# Binder variants against a bacterial N-acetyltransferase domain-containing protein

Target sequence: MKLRAANLNDLESLNDLMFQLHDEHHLQSPQYFKTADEIEQEKSIARYLDNPECLVFVATIDDQIIGFITGHFCELISTVSKPVQMGSIDELYVVVDYRNKGVAERLCQRIEQTFTDYGVTEMFVEVWDVNRSANCLYQKLGFVSHINWLRKPIGDK

Starting minibinder: MKYRLTIQVFKEGEDKPVSTFVFVREEPDDEEGTPVLLVVSGDNGQHEVEIKLPKLGESREVTVDLPSSNGPLPIRIRVELEEVN

Backbone model:
Amino acid sequence: MKLRAANLNDLESLNDLMFQLHDEHHLQSPQYFKTADEIEQEKSIARYLDNPECLVFVATIDDQIIGFITGHFCELISTVSKPVQMGSIDELYVVVDYRNKGVAERLCQRIEQTFTDYGVTEMFVEVWDVNRSANCLYQKLGFVSHINWLRKPIGDK
Amino acid sequence: MKYRLTIQVFKEGEDKPVSTFVFVREEPDDEEGTPVLLVVSGDNGQHEVEIKLPKLGESREVTVDLPSSNGPLPIRIRVELEEVN
Repeated sequence: MKLRAANLNDLESLNDLMFQLHDEHHLQSPQYFKTADEIEQEKSIARYLDNPECLVFVATIDDQIIGFITGHFCELISTVSKPVQMGSIDELYVVVDYRNKGVAERLCQRIEQTFTDYGVTEMFVEVWDVNRSANCLYQKLGFVSHINWLRKPIGDK
Repeated sequence: MKYRLTIQVFKEGEDKPVSTFVFVREEPDDEEGTPVLLVVSGDNGQHEVEIKLPKLGESREVTVDLPSSNGPLPIRIRVELEEVN
């Protein structure tokens, strides 16, 4: 397995994997997630590749992409807290046949290394509560809860 | 002690950087010469570039030829390390 930065030749494969990621989320929790078709109209890996503040890494076996991670450099600004310079993980996907084999961990470690090399000292990721496997992964990697976003249905039973 | 790491990427022949990253932290820095692996965008996607950290108070600049559709695309990368108050 090789890890590398993505290039334009990867674009078709990455768009397919991004579609699979969003389709999987929608099928698991359709009340929360848009369909993959809706997201594809609004979001593009190509924009990530063109943005110098964005990172895209791929994991490959026999030149075939089996997983990817996206993220970006940003600053968390709040009226009540000090600004935080950070690296954000945005999307992480591993094809089903290669899950539970350390691929996701290696992708996370690769993007963390770039954030560290740039001098970033904190990483953030937003994880939907229903995504148990992602929550377990990030806890193992040393992430801790920072802000909780709570919801309460009202009015309709 | 606070220190500032500044990373700037320039197109060939341009004085203004196409991207600038500035990070300030209070922990000890790595040794001079420590390799850091940066990621820069070219017209064919992202490319990994290794550069060695300068001494505190110094800067280091490299020119790197990125692969492109019409041959090598030269870019300049400048890394500066400063002590701040």

The structures and binding outcomes here are all computed predictions, with no affinity measurements behind them.

## Binder strands 2 and 4 and the loop after strand 3

With the starting design as the reference, what does Gln46His do in binder strand 4?

It is predicted to weaken binding greatly. Gln46 makes a backbone hydrogen bond with target Ala6, rests against target Leu49 and Leu55, and hydrogen-bonds to the backbone of target Cys54 and Val56. The variant has no reliable modelled placement. A rigid histidine ring probably cannot reproduce the reach and bonding pattern of the glutamine amide, and Gln46 stays.

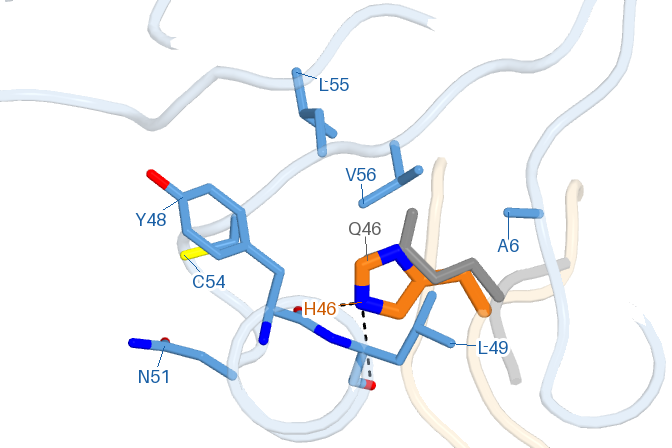
Gln46His near target Ala6, Leu49, Cys54, Leu55 and Val56, with the old side chain gray, the new one orange and target residues blue. Only one of the repeated predictions is pictured each time, with dashes for its possible hydrogen bonds; the description keeps to bonds found in a majority of the models.

How does Glu48Asp, on the same strand, compare with the reference?

This variant is predicted to bind more weakly. Glu48 forms a salt bridge with target Arg110 and lies against target Ala5, hydrogen-bonding to its backbone. With aspartate, the binder's position is uncertain. The charge is unchanged, which suggests that side-chain length matters, and glutamate is kept.

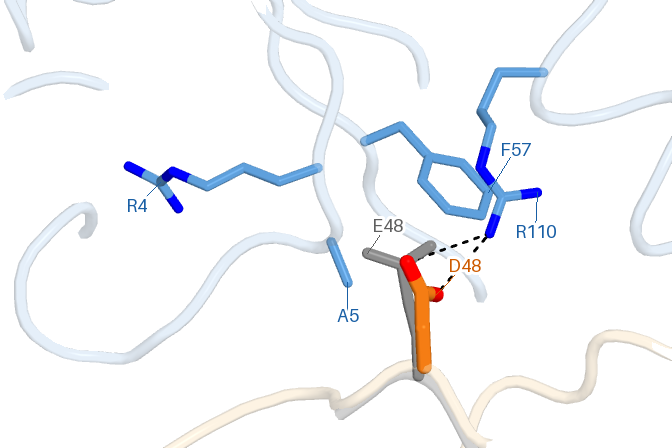
Glu48Asp beside target Arg4, Ala5, Phe57 and Arg110.

What follows from Ser19Gly in strand 2?

The change is computed to be strongly unfavorable and is dropped. Ser19 sits against target Pro52, while the glycine variant yields no trustworthy complex. That small contact hardly explains so large an effect; glycine may also loosen the strand.

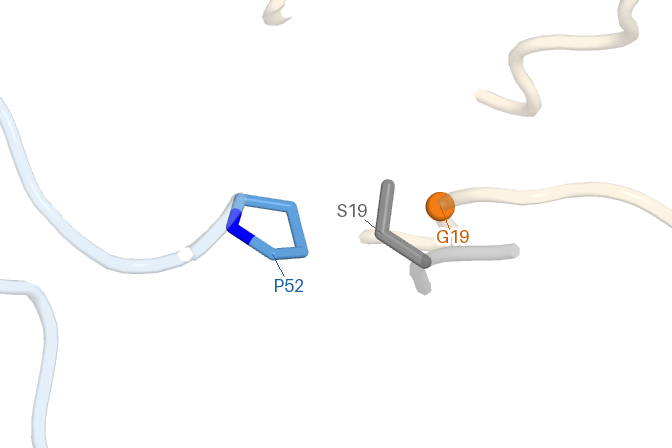
Ser19Gly beside target Pro52.

How does Gly42Thr fare in the loop between strands 3 and 4?

It is predicted to improve binding. Gly42 has no consistent target contact, and Thr42 only grazes target Asp50, while the backbone hydrogen bond from binder Val24 to target Gln85 disappears. These contacts do not explain the gain, though threonine may restrain a flexible loop. This variant becomes the reference.

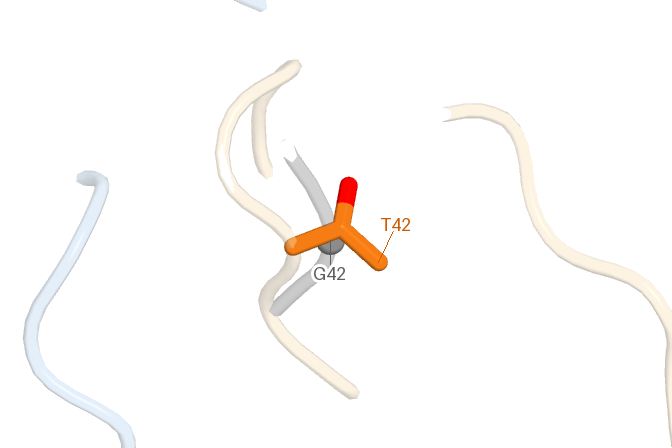
Gly42Thr, with no target residue near enough to be drawn.

What happens when Phe23Val in strand 2 accompanies Glu48Arg in strand 4?

The pair is predicted to be very damaging and is discarded. In the reference, Phe23 nestles against target Phe73, Gln85, Gly119 and Val120, and Glu48 pairs with target Arg110. The variant cannot be placed with confidence. Valine could leave a gap and arginine could repel target Arg110, but their effects cannot be separated.

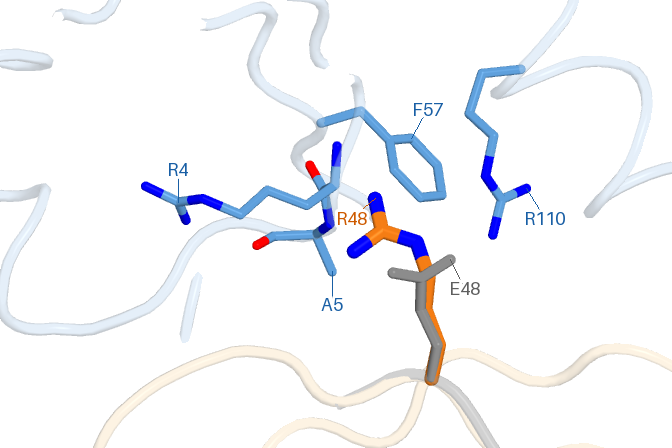
Glu48Arg near target Arg4, Ala5, Phe57 and Arg110, with the variant laid onto the reference pose.

## Around target Asp117 and Tyr118

What is the effect of Val36Ile in strand 3 together with Asp43Ser in the following loop?

The changes are predicted to be tolerated, leaving binding about the same. Ile36 touches target Asp117 just as valine does. Asp43 brushes target Leu8 and Asp50, and Ser43 retains only the light touch on Leu8. Little differs at the interface, and neither change is adopted from this variant.

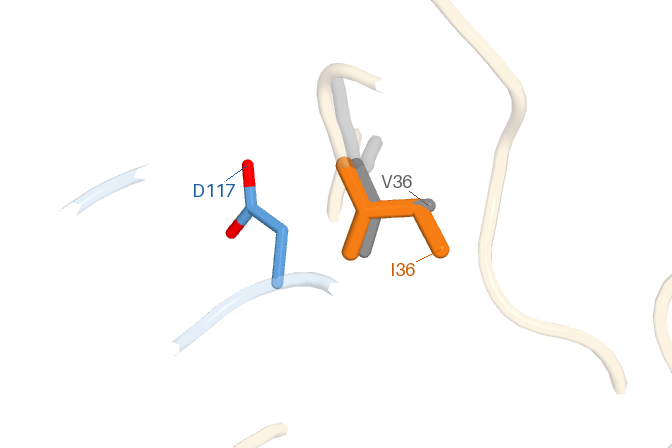
Val36Ile beside target Asp117.

How does binding respond to Leu5Lys in strand 1?

The variant is predicted to bind much more tightly and becomes the reference. Leu5 leans on target Tyr118. Lys5 preserves that contact and adds a hydrogen bond to the backbone of target Asp117. Its hydrocarbon stem plausibly stands in for leucine while its terminal amino group reaches a carbonyl oxygen.

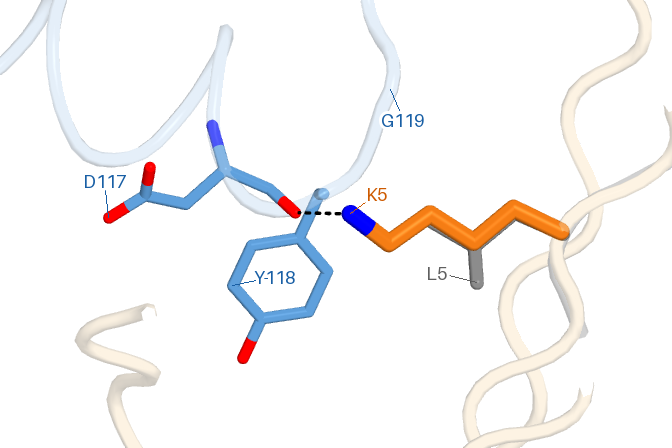
Leu5Lys with target Asp117, Tyr118 and Gly119.

What comes of combining Phe23Asp in strand 2 with Asn44Asp in the loop?

Together they are predicted to impair binding severely, so the reference stands. There, Phe23 contacts target Phe73, Gln85, Tyr118, Gly119 and Val120, and Asn44 shares a backbone hydrogen bond with target Leu8. No dependable arrangement emerges for the variant. Burying a carboxylate in a largely nonpolar patch is probably costly, although the loop change may contribute too.

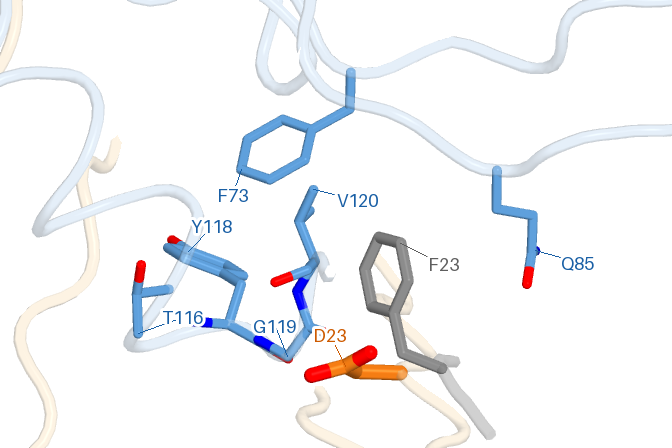
Phe23Asp among target Phe73, Gln85, Tyr118, Gly119 and Val120, with the variant laid onto the reference pose.

What does Ile7Lys do in strand 1?

It is computed to be highly unfavorable. Ile7 rests on target Tyr118, and Lys7 keeps that contact while adding a hydrogen bond to the backbone of target Asp117, so the contacts alone do not account for the loss. The new lysine may compete with nearby binder Lys5, or isoleucine may support the fold better. Ile7 remains.

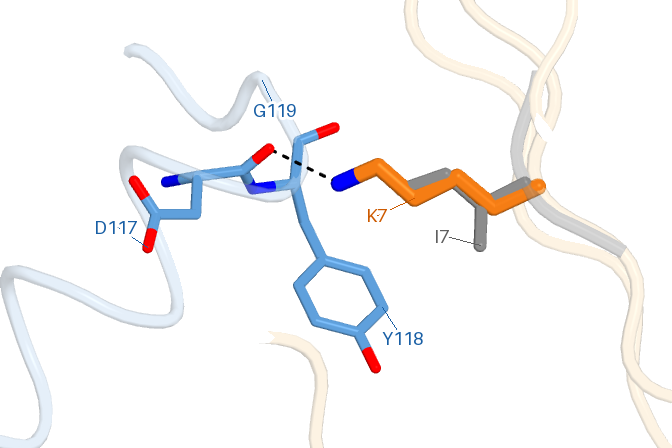
Ile7Lys with target Asp117, Tyr118 and Gly119.

How does Leu38Arg, in strand 3, compare?

This change is predicted to weaken binding sharply. Leu38 presses against target Tyr118, whereas the arginine variant has no well-defined position on the target. A long, charged side chain probably fits poorly where leucine meets the aromatic ring. Leucine is retained.

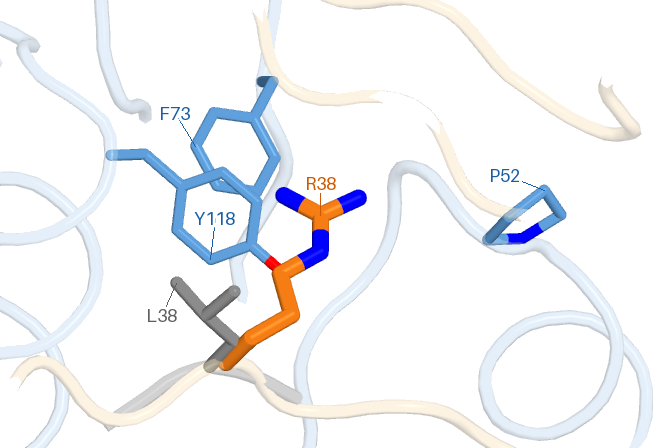
Leu38Arg near target Pro52, Phe73 and Tyr118, with the variant laid onto the reference pose.

What results from Lys5Gly in strand 1 plus Phe23Tyr in strand 2?

The variant is predicted to bind far more weakly and is set aside. Gly5 loses lysine's contacts with target Asp117 and Tyr118, and Tyr23 keeps only target Tyr118 among phenylalanine's partners. Elsewhere, binder Val22 loses its hydrogen bond to target Gln85, and binder Val36 and Leu37 let go of target Asp117, although binder Arg25 gains contact with target Gly119. The interface appears to shift, but this variant alone cannot show which change is responsible.

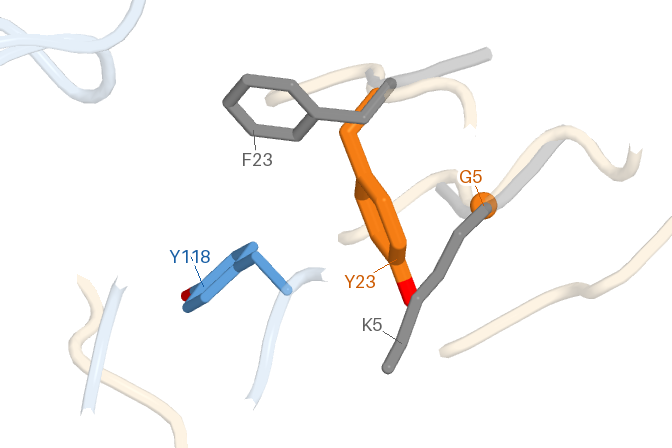
Phe23Tyr and Lys5Gly with target Tyr118, the reference binder laid onto the variant's pose.

## The target contacts of strands 2 and 4

What does Arg25Gln do in strand 2?

It is computed to be roughly neutral, and the reference keeps arginine. Arg25 lies against target Thr121, while Gln25 touches both Thr121 and target Gly119. Neither the positive charge nor the added contact seems to matter much.

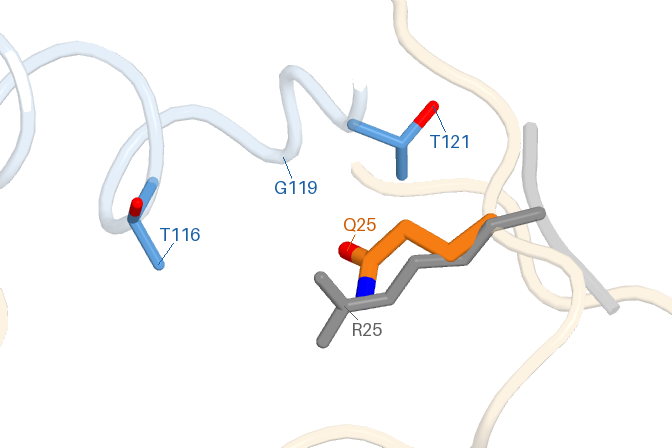
Arg25Gln near target Thr116, Gly119 and Thr121.

How does Glu48His fare in strand 4?

It is predicted to be severely damaging. Glu48 engages target Ala5 and Arg110, but the histidine variant gives no reliable complex. Histidine is shorter and mostly uncharged, so it probably cannot sustain the salt bridge. Along with the aspartate variant, this suggests that both reach and negative charge count, and Glu48 stays.

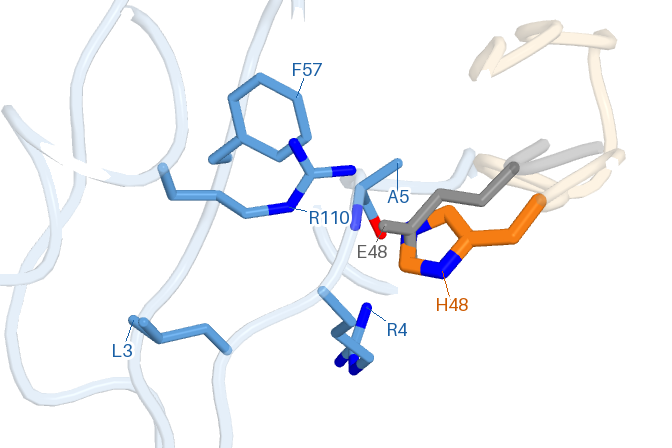
Glu48His near target Arg4, Ala5, Phe57 and Arg110, with the variant laid onto the reference pose.

What happens with Phe23Tyr alone?

This strand 2 change is predicted to be tolerated, with binding essentially level. Tyr23 keeps phenylalanine's contacts with target Phe73, Gln85, Tyr118, Gly119 and Val120, so the patch apparently accepts either ring. The earlier loss with Lys5Gly and Phe23Tyr therefore points to the glycine, alone or in combination with tyrosine. The reference retains Phe23.

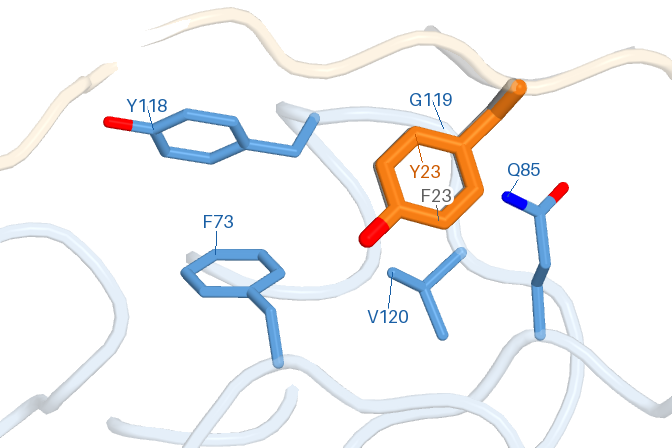
Phe23Tyr among target Phe73, Gln85, Tyr118, Gly119 and Val120.

What is the effect of Phe21Lys in strand 2 with Val36Ile in strand 3?

The pair is predicted to strengthen binding, and both changes enter the reference. Phe21 lies against target Glu53, Phe73 and Tyr118. Lys21 still touches both rings, forms a salt bridge with target Glu53 and hydrogen-bonds to the backbone of target Pro52. Ile36 keeps valine's contact with target Asp117. The new polar contacts offer a plausible explanation, but neither change is tested alone, so the gain belongs to the pair.

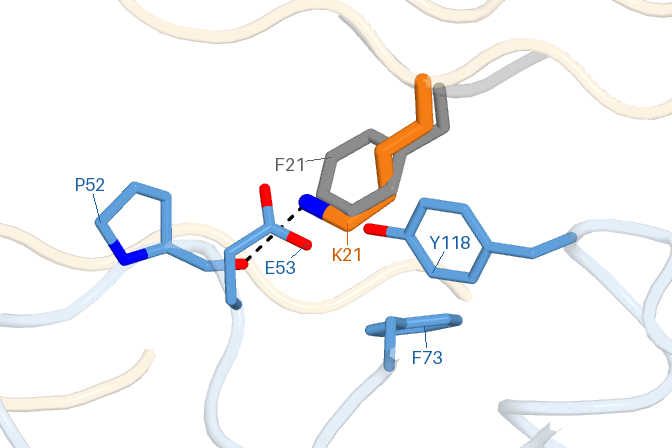
Phe21Lys with target Pro52, Glu53, Phe73 and Tyr118.

How does binding respond to Gln46Leu in strand 4?

The change is predicted to impair binding and is not kept. Leu46 preserves the backbone hydrogen bond with target Ala6 and sits against target Leu49, Leu55 and Val56. It lacks the hydrogen bonds that Gln46 makes in this reference to the backbone of target Tyr48, Cys54 and Val56, and binder Ser41 also loses its bond to the backbone of target Leu49. Nonpolar contact apparently cannot compensate for the missing amide.

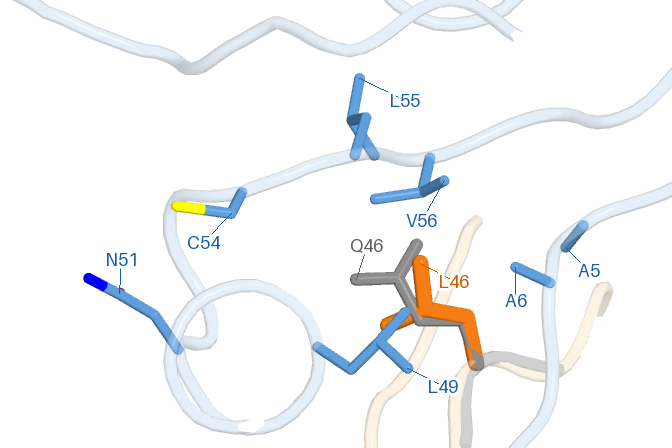
Gln46Leu near target Ala6, Leu49, Cys54, Leu55 and Val56.

## The whole interface

The best design carries Leu5Lys, Phe21Lys, Val36Ile and Gly42Thr. It is predicted to bind far more tightly than the start, and its interface is modelled with confidence.

Its sequence: MKYRKTIQVFKEGEDKPVSTKVFVREEPDDEEGTPILLVVSTDNGQHEVEIKLPKLGESREVTVDLPSSNGPLPIRIRVELEEVN

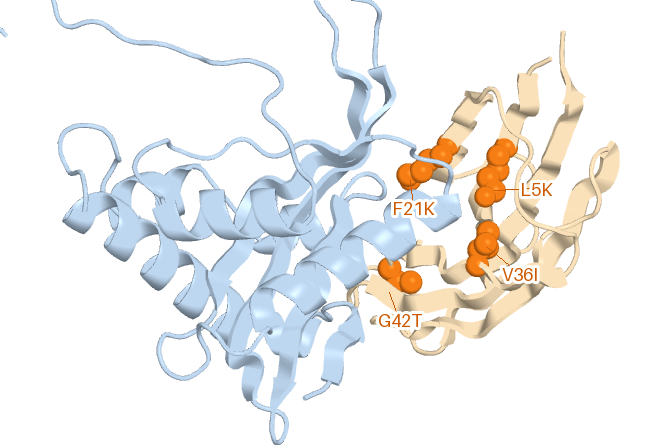
The final complex, with the target pale blue, the binder pale orange and the side chains that differ from the start as orange spheres.

Around target Tyr118, the predictions favor nonpolar side chains at binder positions 7 and 38 and an aromatic ring, phenylalanine or tyrosine, at 23. They favor lysine at 5, where it combines packing with a hydrogen bond to the target backbone, and lysine at 21, near target Glu53, when accompanied by Ile36.

On strand 4, they favor glutamine at 46 for bonding to the target backbone and glutamate at 48 for reaching target Arg110. Backbone hydrogen bonds from binder positions 22, 37, 39 and 44 support the modelled interface. Threonine is preferred to glycine at loop position 42, while position 25 accepts arginine or glutamine.

The predictions argue against glycine at strand position 19 and probably 5, lysine at 7, arginine at 38, and replacing Gln46 or Glu48. Small or acidic residues at 23 also look risky, though that evidence comes only from paired changes.